# A nanobody against a Marichromatium dehydrogenase

How do you grip a surface where opposite charges sit side by side, with hydrophobic residues scattered among them? Covering a charge costs it water, and a side chain that attracts one neighbour may repel the next. That was the problem posed by this site, made mostly of strands, on a dehydrogenase from Marichromatium.

Here was the target sequence: MQVSSYPWADALPLVARPSVGALLALCEENFARLARLAPDLSQLEGRRLSPHASGVDLVLEVESQTRYMTLLRLTYLFPTGEGGVRSDPDARLRAYHDARQLEVLELEQSLWSMRNGYAPPTLAHKWRANLFLAKWLNYCLGQGHCFLAARPAVSGATSPGRRLPICP

And here was the starting nanobody, our first lead: QLQLVESGGGLVQPGGSLRLSCEASGFSIRNREIGWYRQAPGKQRELVAYIDYSGSTTYADSVKGRFTISRDNAKNTVYLQMNSLRPEDTAIYYCAKAFSIGGRILVDYWGKGTPVTVSS

Every structure and outcome here was computed, and nothing was measured in a lab. Each variant was made from the current lead, and residues were numbered sequentially along each chain, without an antibody scheme.

## CDR3 and the target strand from V85 to S87

The first variant, G26->H/L106->I, was predicted to loosen the nanobody's hold. In the lead, G26 of CDR1 had grazed target E108, and L106 of CDR3 had rested against target V85. The variant could not be placed reliably, so its contacts offered no explanation.

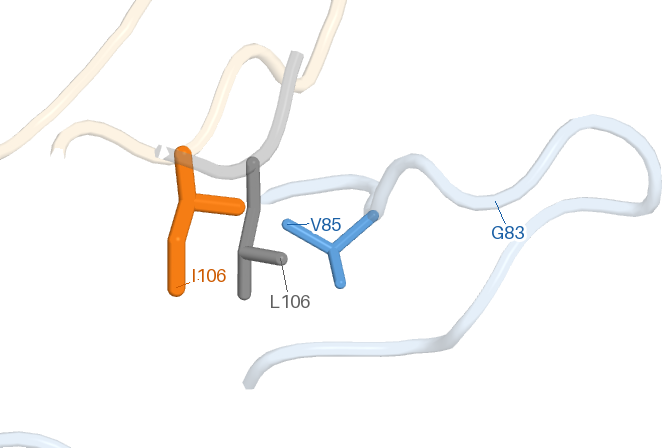
The L106->I change near target G83 and V85, with the old side chain gray, the new one orange and target residues blue. The close-ups each come from a single predicted structure, whose polar contacts are dashed; only those that persist from model to model count as bonds in the text.

With D108->S/Y109->W, predicted affinity went down. In CDR3, D108 had formed a salt bridge with target R86 and hydrogen bonds with target S87, while Y109 only brushed that arginine. No dependable pose emerged, but losing the carboxylate was a plausible cost.

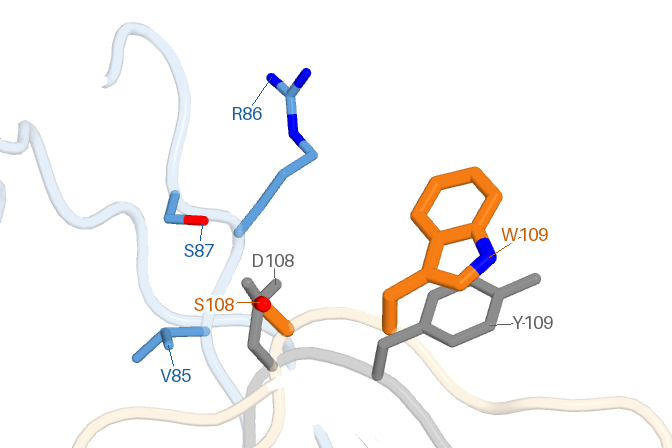
The D108->S/Y109->W changes beside target V85, R86 and S87.

The L106->Y variant, set against the current lead, was modelled as a weaker binder. Its placement was uncertain, but target V85 may have suited leucine better than a larger ring with a polar tip.

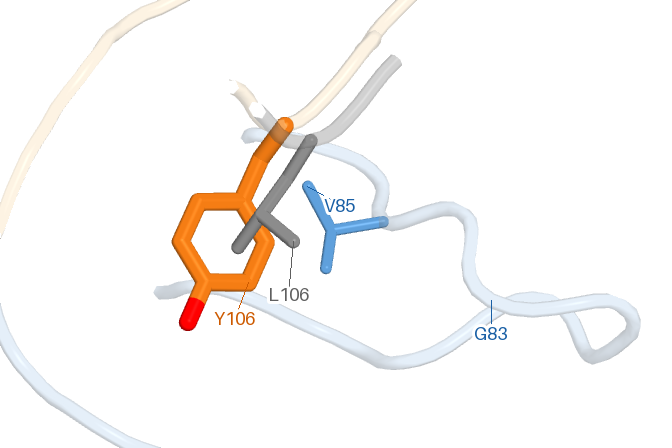
The L106->Y change near target G83 and V85.

## CDR1, CDR3 and the target's arginines

For R32->Y/I101->M, the prediction was a large decrease in binding. R32 of CDR1 had paired with target D90 while lying against target R73, and I101 of CDR3 had touched target L49. Tyrosine could not keep that salt bridge, although with paired changes and no trustworthy pose, the blame stayed unassigned.

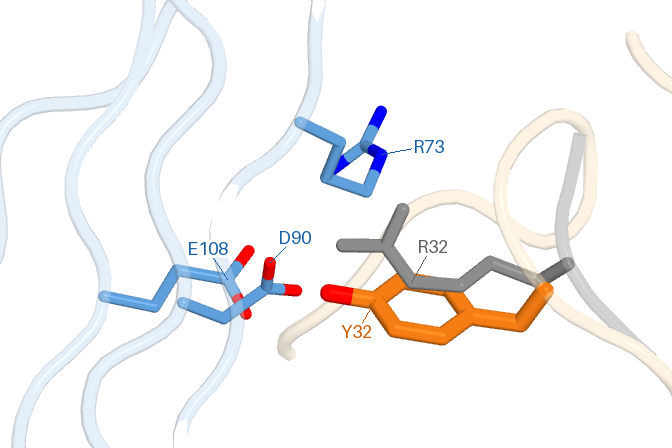
The R32->Y change, laid onto the earlier design's pose, with target R73, D90 and E108.

V107->Y left the predicted hold neither tighter nor looser, and the lead stayed. Both residues made the same backbone-to-backbone hydrogen bond from CDR3 to target V85. Such a bond needs no particular side chain, which probably explained the tolerance.

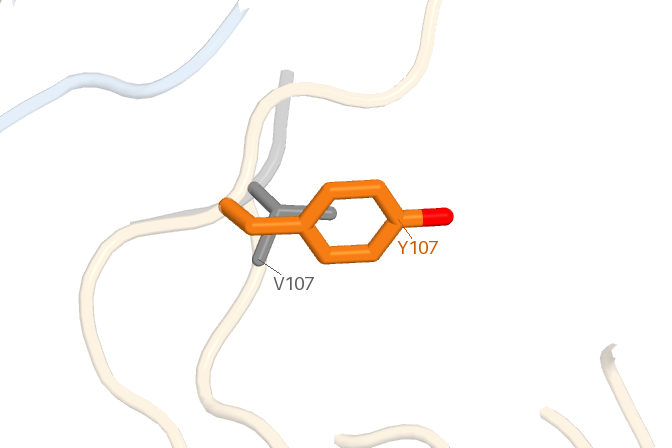
The V107->Y change, with no target residue close enough to draw.

With S28->T, computed affinity was essentially flat, and the change was not kept. This CDR1 serine had no steady partner, and threonine merely skimmed target R73 and R115, apparently too lightly to matter.

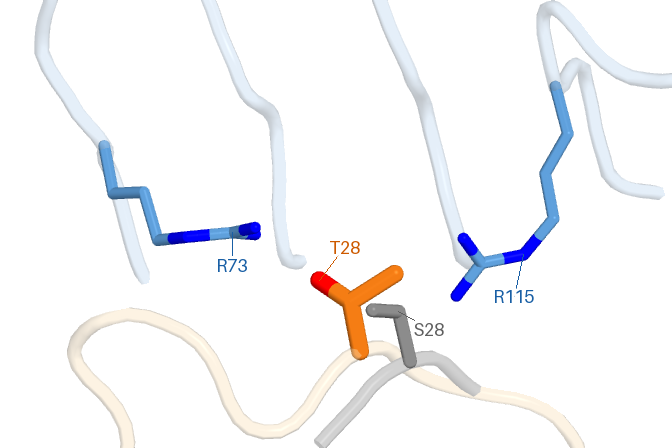
The S28->T change near target R73 and R115.

The R30->Y/F99->E variant was predicted to be a far weaker binder. R30 of CDR1 had only grazed target R73, whereas F99 of CDR3 had nestled against target R47, V59 and L77. The new pose was unresolved. Putting a carboxylate in that largely hydrophobic patch seemed the likelier problem, though neither change was tried alone.

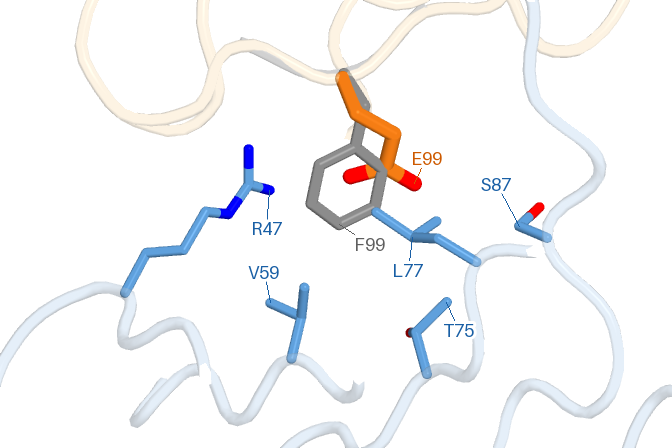
The F99->E change, laid onto the earlier design's pose, with target R47, V59, T75, L77 and S87.

E33->D brought a large increase in predicted binding and became the current lead. The shorter CDR1 acid kept the salt bridge to target R47, despite now sitting near the negative target E61. Elsewhere, binder Y53 gained contact with target G46, and binder F99 traded target V59 for S87. Perhaps the shorter link let the loops settle better, but the contacts did not fully explain so large a gain.

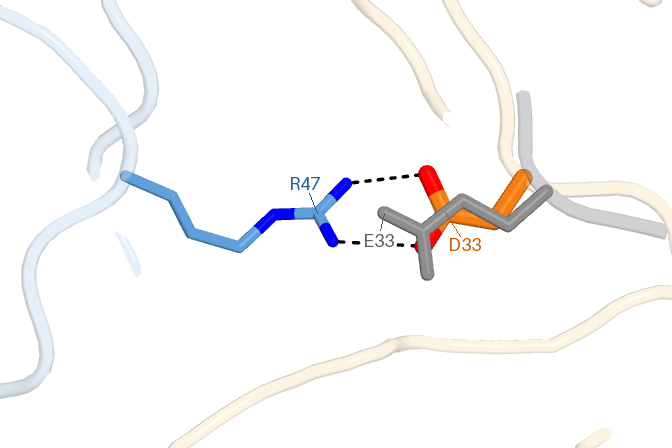
The E33->D change beside target R47.

## Target E61, E63 and R73, and back to V85

Y53->H loosened the predicted hold. The CDR2 tyrosine had covered target G46, R47 and E61 and hydrogen-bonded to the backbone of that arginine. Histidine touched only target E61, and a new hydrogen bond there apparently did not repay the lost coverage.

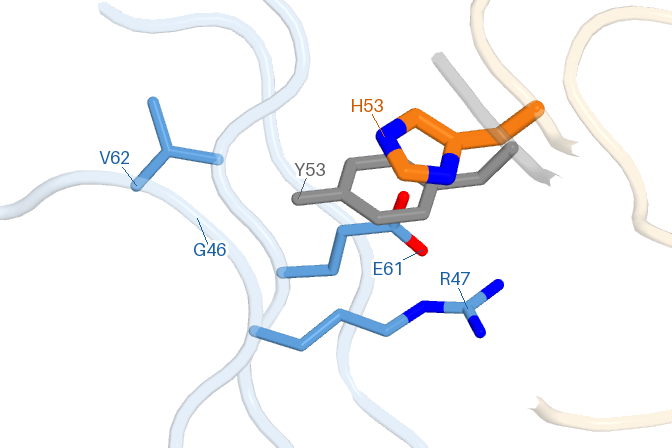
The Y53->H change with target G46, R47, E61 and V62.

With F27->S/R32->E, predicted affinity fell sharply. You might have expected an acid to suit target R73, and E32 did form a salt bridge with it. But the bridge to target D90 disappeared, binder R30 lost its backbone hydrogen bond to target R73, and binder K97 now sat near that positive charge. Removing the lightly contacting F27 ring from CDR1 may also have contributed.

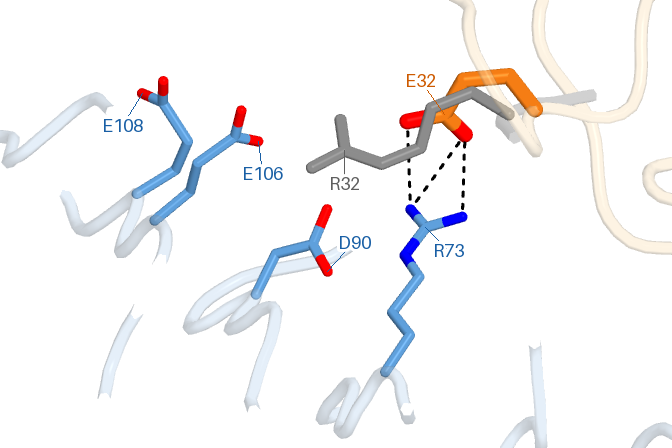
The R32->E change among target R73, D90, E106 and E108.

L106->Y, tried again on the lead carrying D33, was modelled as a far weaker binder. Tyrosine still lay against target V85, but binder Y53 lost its contact with target G46 and its hydrogen bond to target R47, and binder K97 lost its bond to target S87. The bulkier ring may have shifted the whole fit.

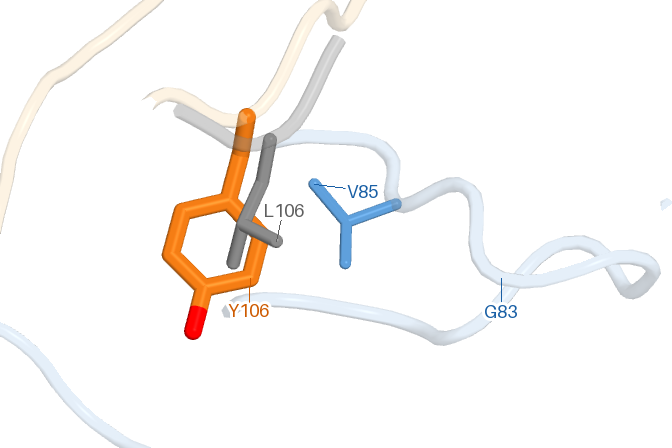
The L106->Y change beside target G83 and V85.

For R32->A, predicted binding decreased. Alanine made no steady contact, giving up the salt bridge to target D90 and the packing against target R73, and binder R30 again lost its backbone bond. This isolated change suggested that arginine was worth having even beside a like charge.

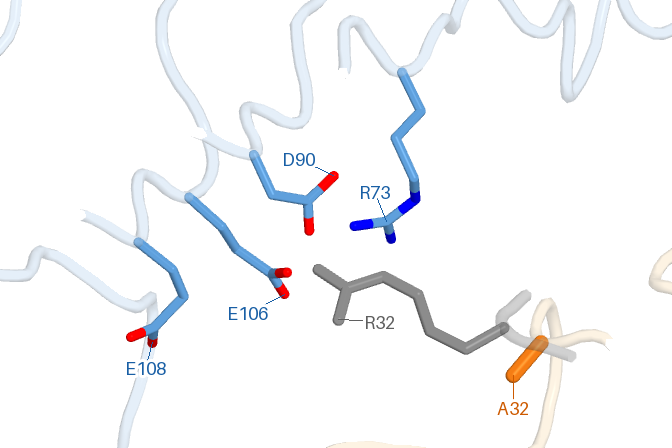
The R32->A change among target R73, D90, E106 and E108.

N31->D/Y109->F gave a looser hold in the prediction. N31 of CDR1 had leaned on target E63, and aspartate stayed there, bringing negative charges together. Binder position 109 brushed target R86 with either ring, so repulsion was the more likely cause.

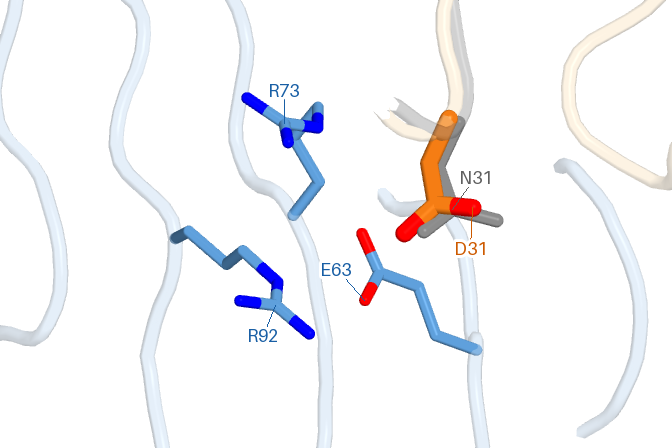
The N31->D change near target E63, R73 and R92.

With N31->G/Y53->F, predicted affinity went up, and both changes entered the lead. Glycine withdrew from target E63 and only grazed target E61 and R73. Phenylalanine still covered target G46, R47 and E61 without tyrosine's hydrogen bond, suggesting that the ring mattered more than the hydroxyl. Binder I101 lost contact with target R47 and V59, so the contacts left the gain unexplained, and neither change could claim it.

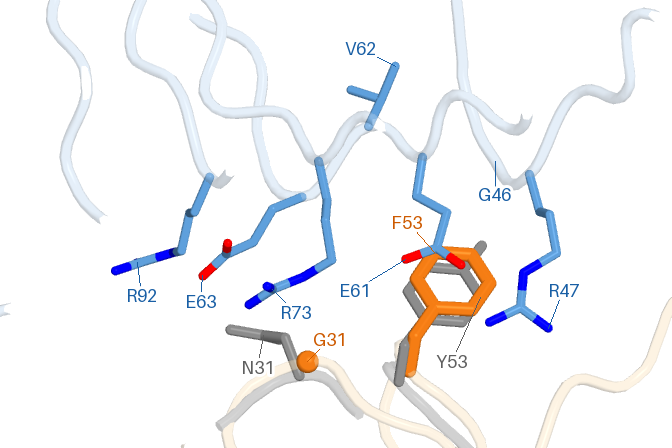
The N31->G/Y53->F changes with target G46, R47, E61, E63 and R73.

## CDR3 and the neighbouring loops

The L106->F/D108->L variant, set against that lead, was predicted to be a far weaker binder. Leucine could not reproduce the acid's salt bridge to target R86 or its hydrogen bonds to target S87, and phenylalanine added bulk where L106 had met target V85. Either could have hurt, and there was no reliable pose to consult.

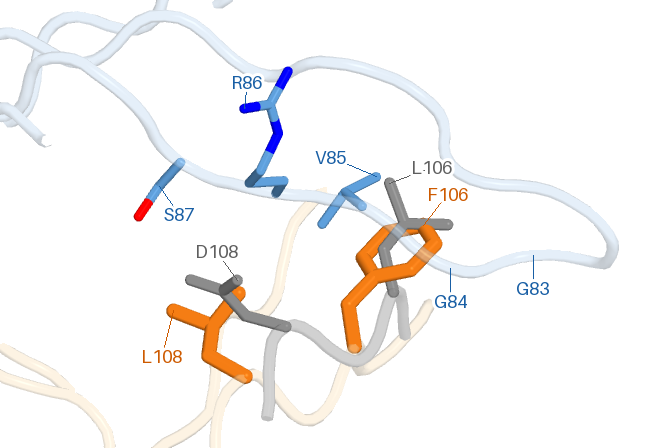
The L106->F/D108->L changes along target G83, G84, V85, R86 and S87.

For S54->L/D108->E, predicted binding increased, and this variant became the current lead. In CDR2, serine had lacked a steady partner, whereas leucine reached target E63. Binder E108 lost the salt bridge to target R86 but kept the hydrogen bonds to target S87 and lay along target V85 through S87. Added packing at either position could have supplied the gain.

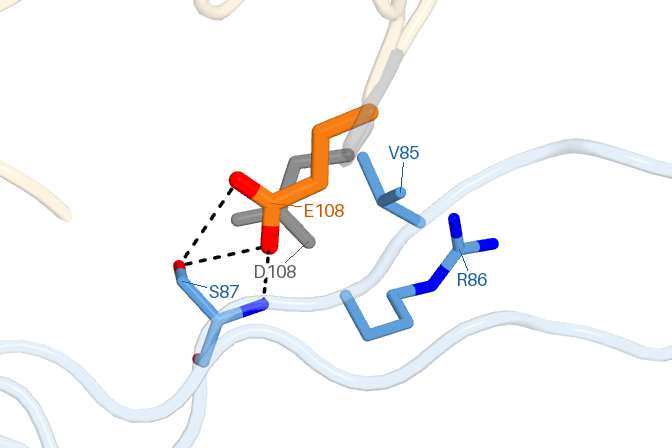
The D108->E change beside target V85, R86 and S87.

F27->L/S100->T left the modelled hold about the same and was not carried forward. L27 settled against target E108, where phenylalanine had only skimmed target R115, with no evident net benefit. In CDR3, threonine preserved serine's backbone hydrogen bond to target R47.

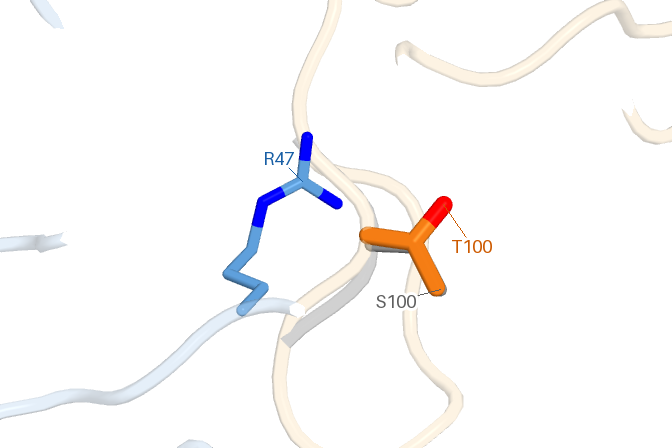
The S100->T change beside target R47.

With G31->I/I101->V, predicted affinity dropped steeply. I31 pressed against target E63, which glycine had scarcely touched, and binder R30 lost its backbone bond to target R73. The shorter V101 met target R47 instead of L49. Crowding in CDR1, lost hydrophobic contact in CDR3, or both may have been responsible.

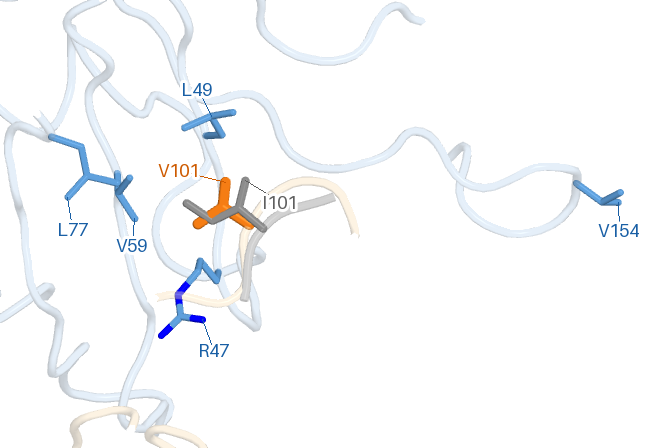
The I101->V change with target R47, L49, V59, L77 and V154.

## The whole interface

The best design carried N31->G/E33->D/Y53->F/S54->L/D108->E and was predicted to bind far better than the start.

Its sequence was: QLQLVESGGGLVQPGGSLRLSCEASGFSIRGRDIGWYRQAPGKQRELVAYIDFLGSTTYADSVKGRFTISRDNAKNTVYLQMNSLRPEDTAIYYCAKAFSIGGRILVEYWGKGTPVTVSS

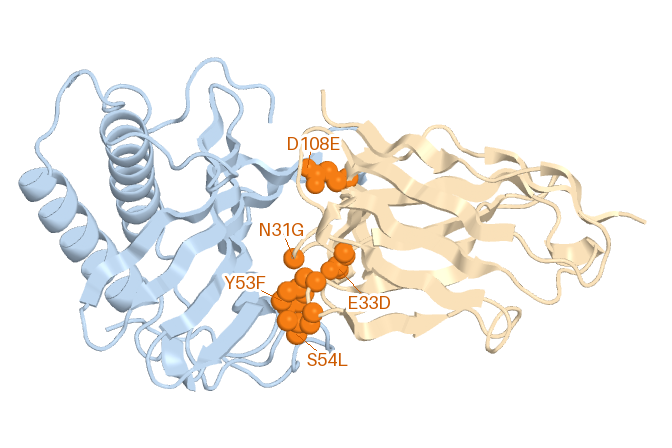
The final complex, with the target pale blue, the binder pale orange and side chains that differ from the start as orange spheres.

So what did this target want? In CDR1, the predictions favored arginine at 32, facing target D90, and the shorter acid at 33, facing target R47, each supported by a single change. In CDR2, they favored a six-membered aromatic ring at 53 over target G46, R47 and E61. Glycine at 31 and leucine at 54 also belonged to the best design, but each arrived with another change.

In CDR3, the predictions favored leucine at 106 against target V85. Paired changes also pointed to hydrophobic side chains at 99 and 101, against target L77 and L49, and an acid at 108 able to hydrogen-bond to target S87. Binder positions 100 and 107, which bonded through their backbones, tolerated the changes tried.

The predictions disfavored alanine at 32, histidine at 53 and tyrosine at 106. Less directly, they argued against an acid at 31, 32 or 99, bulk at 31, and removing the carboxylate at 108.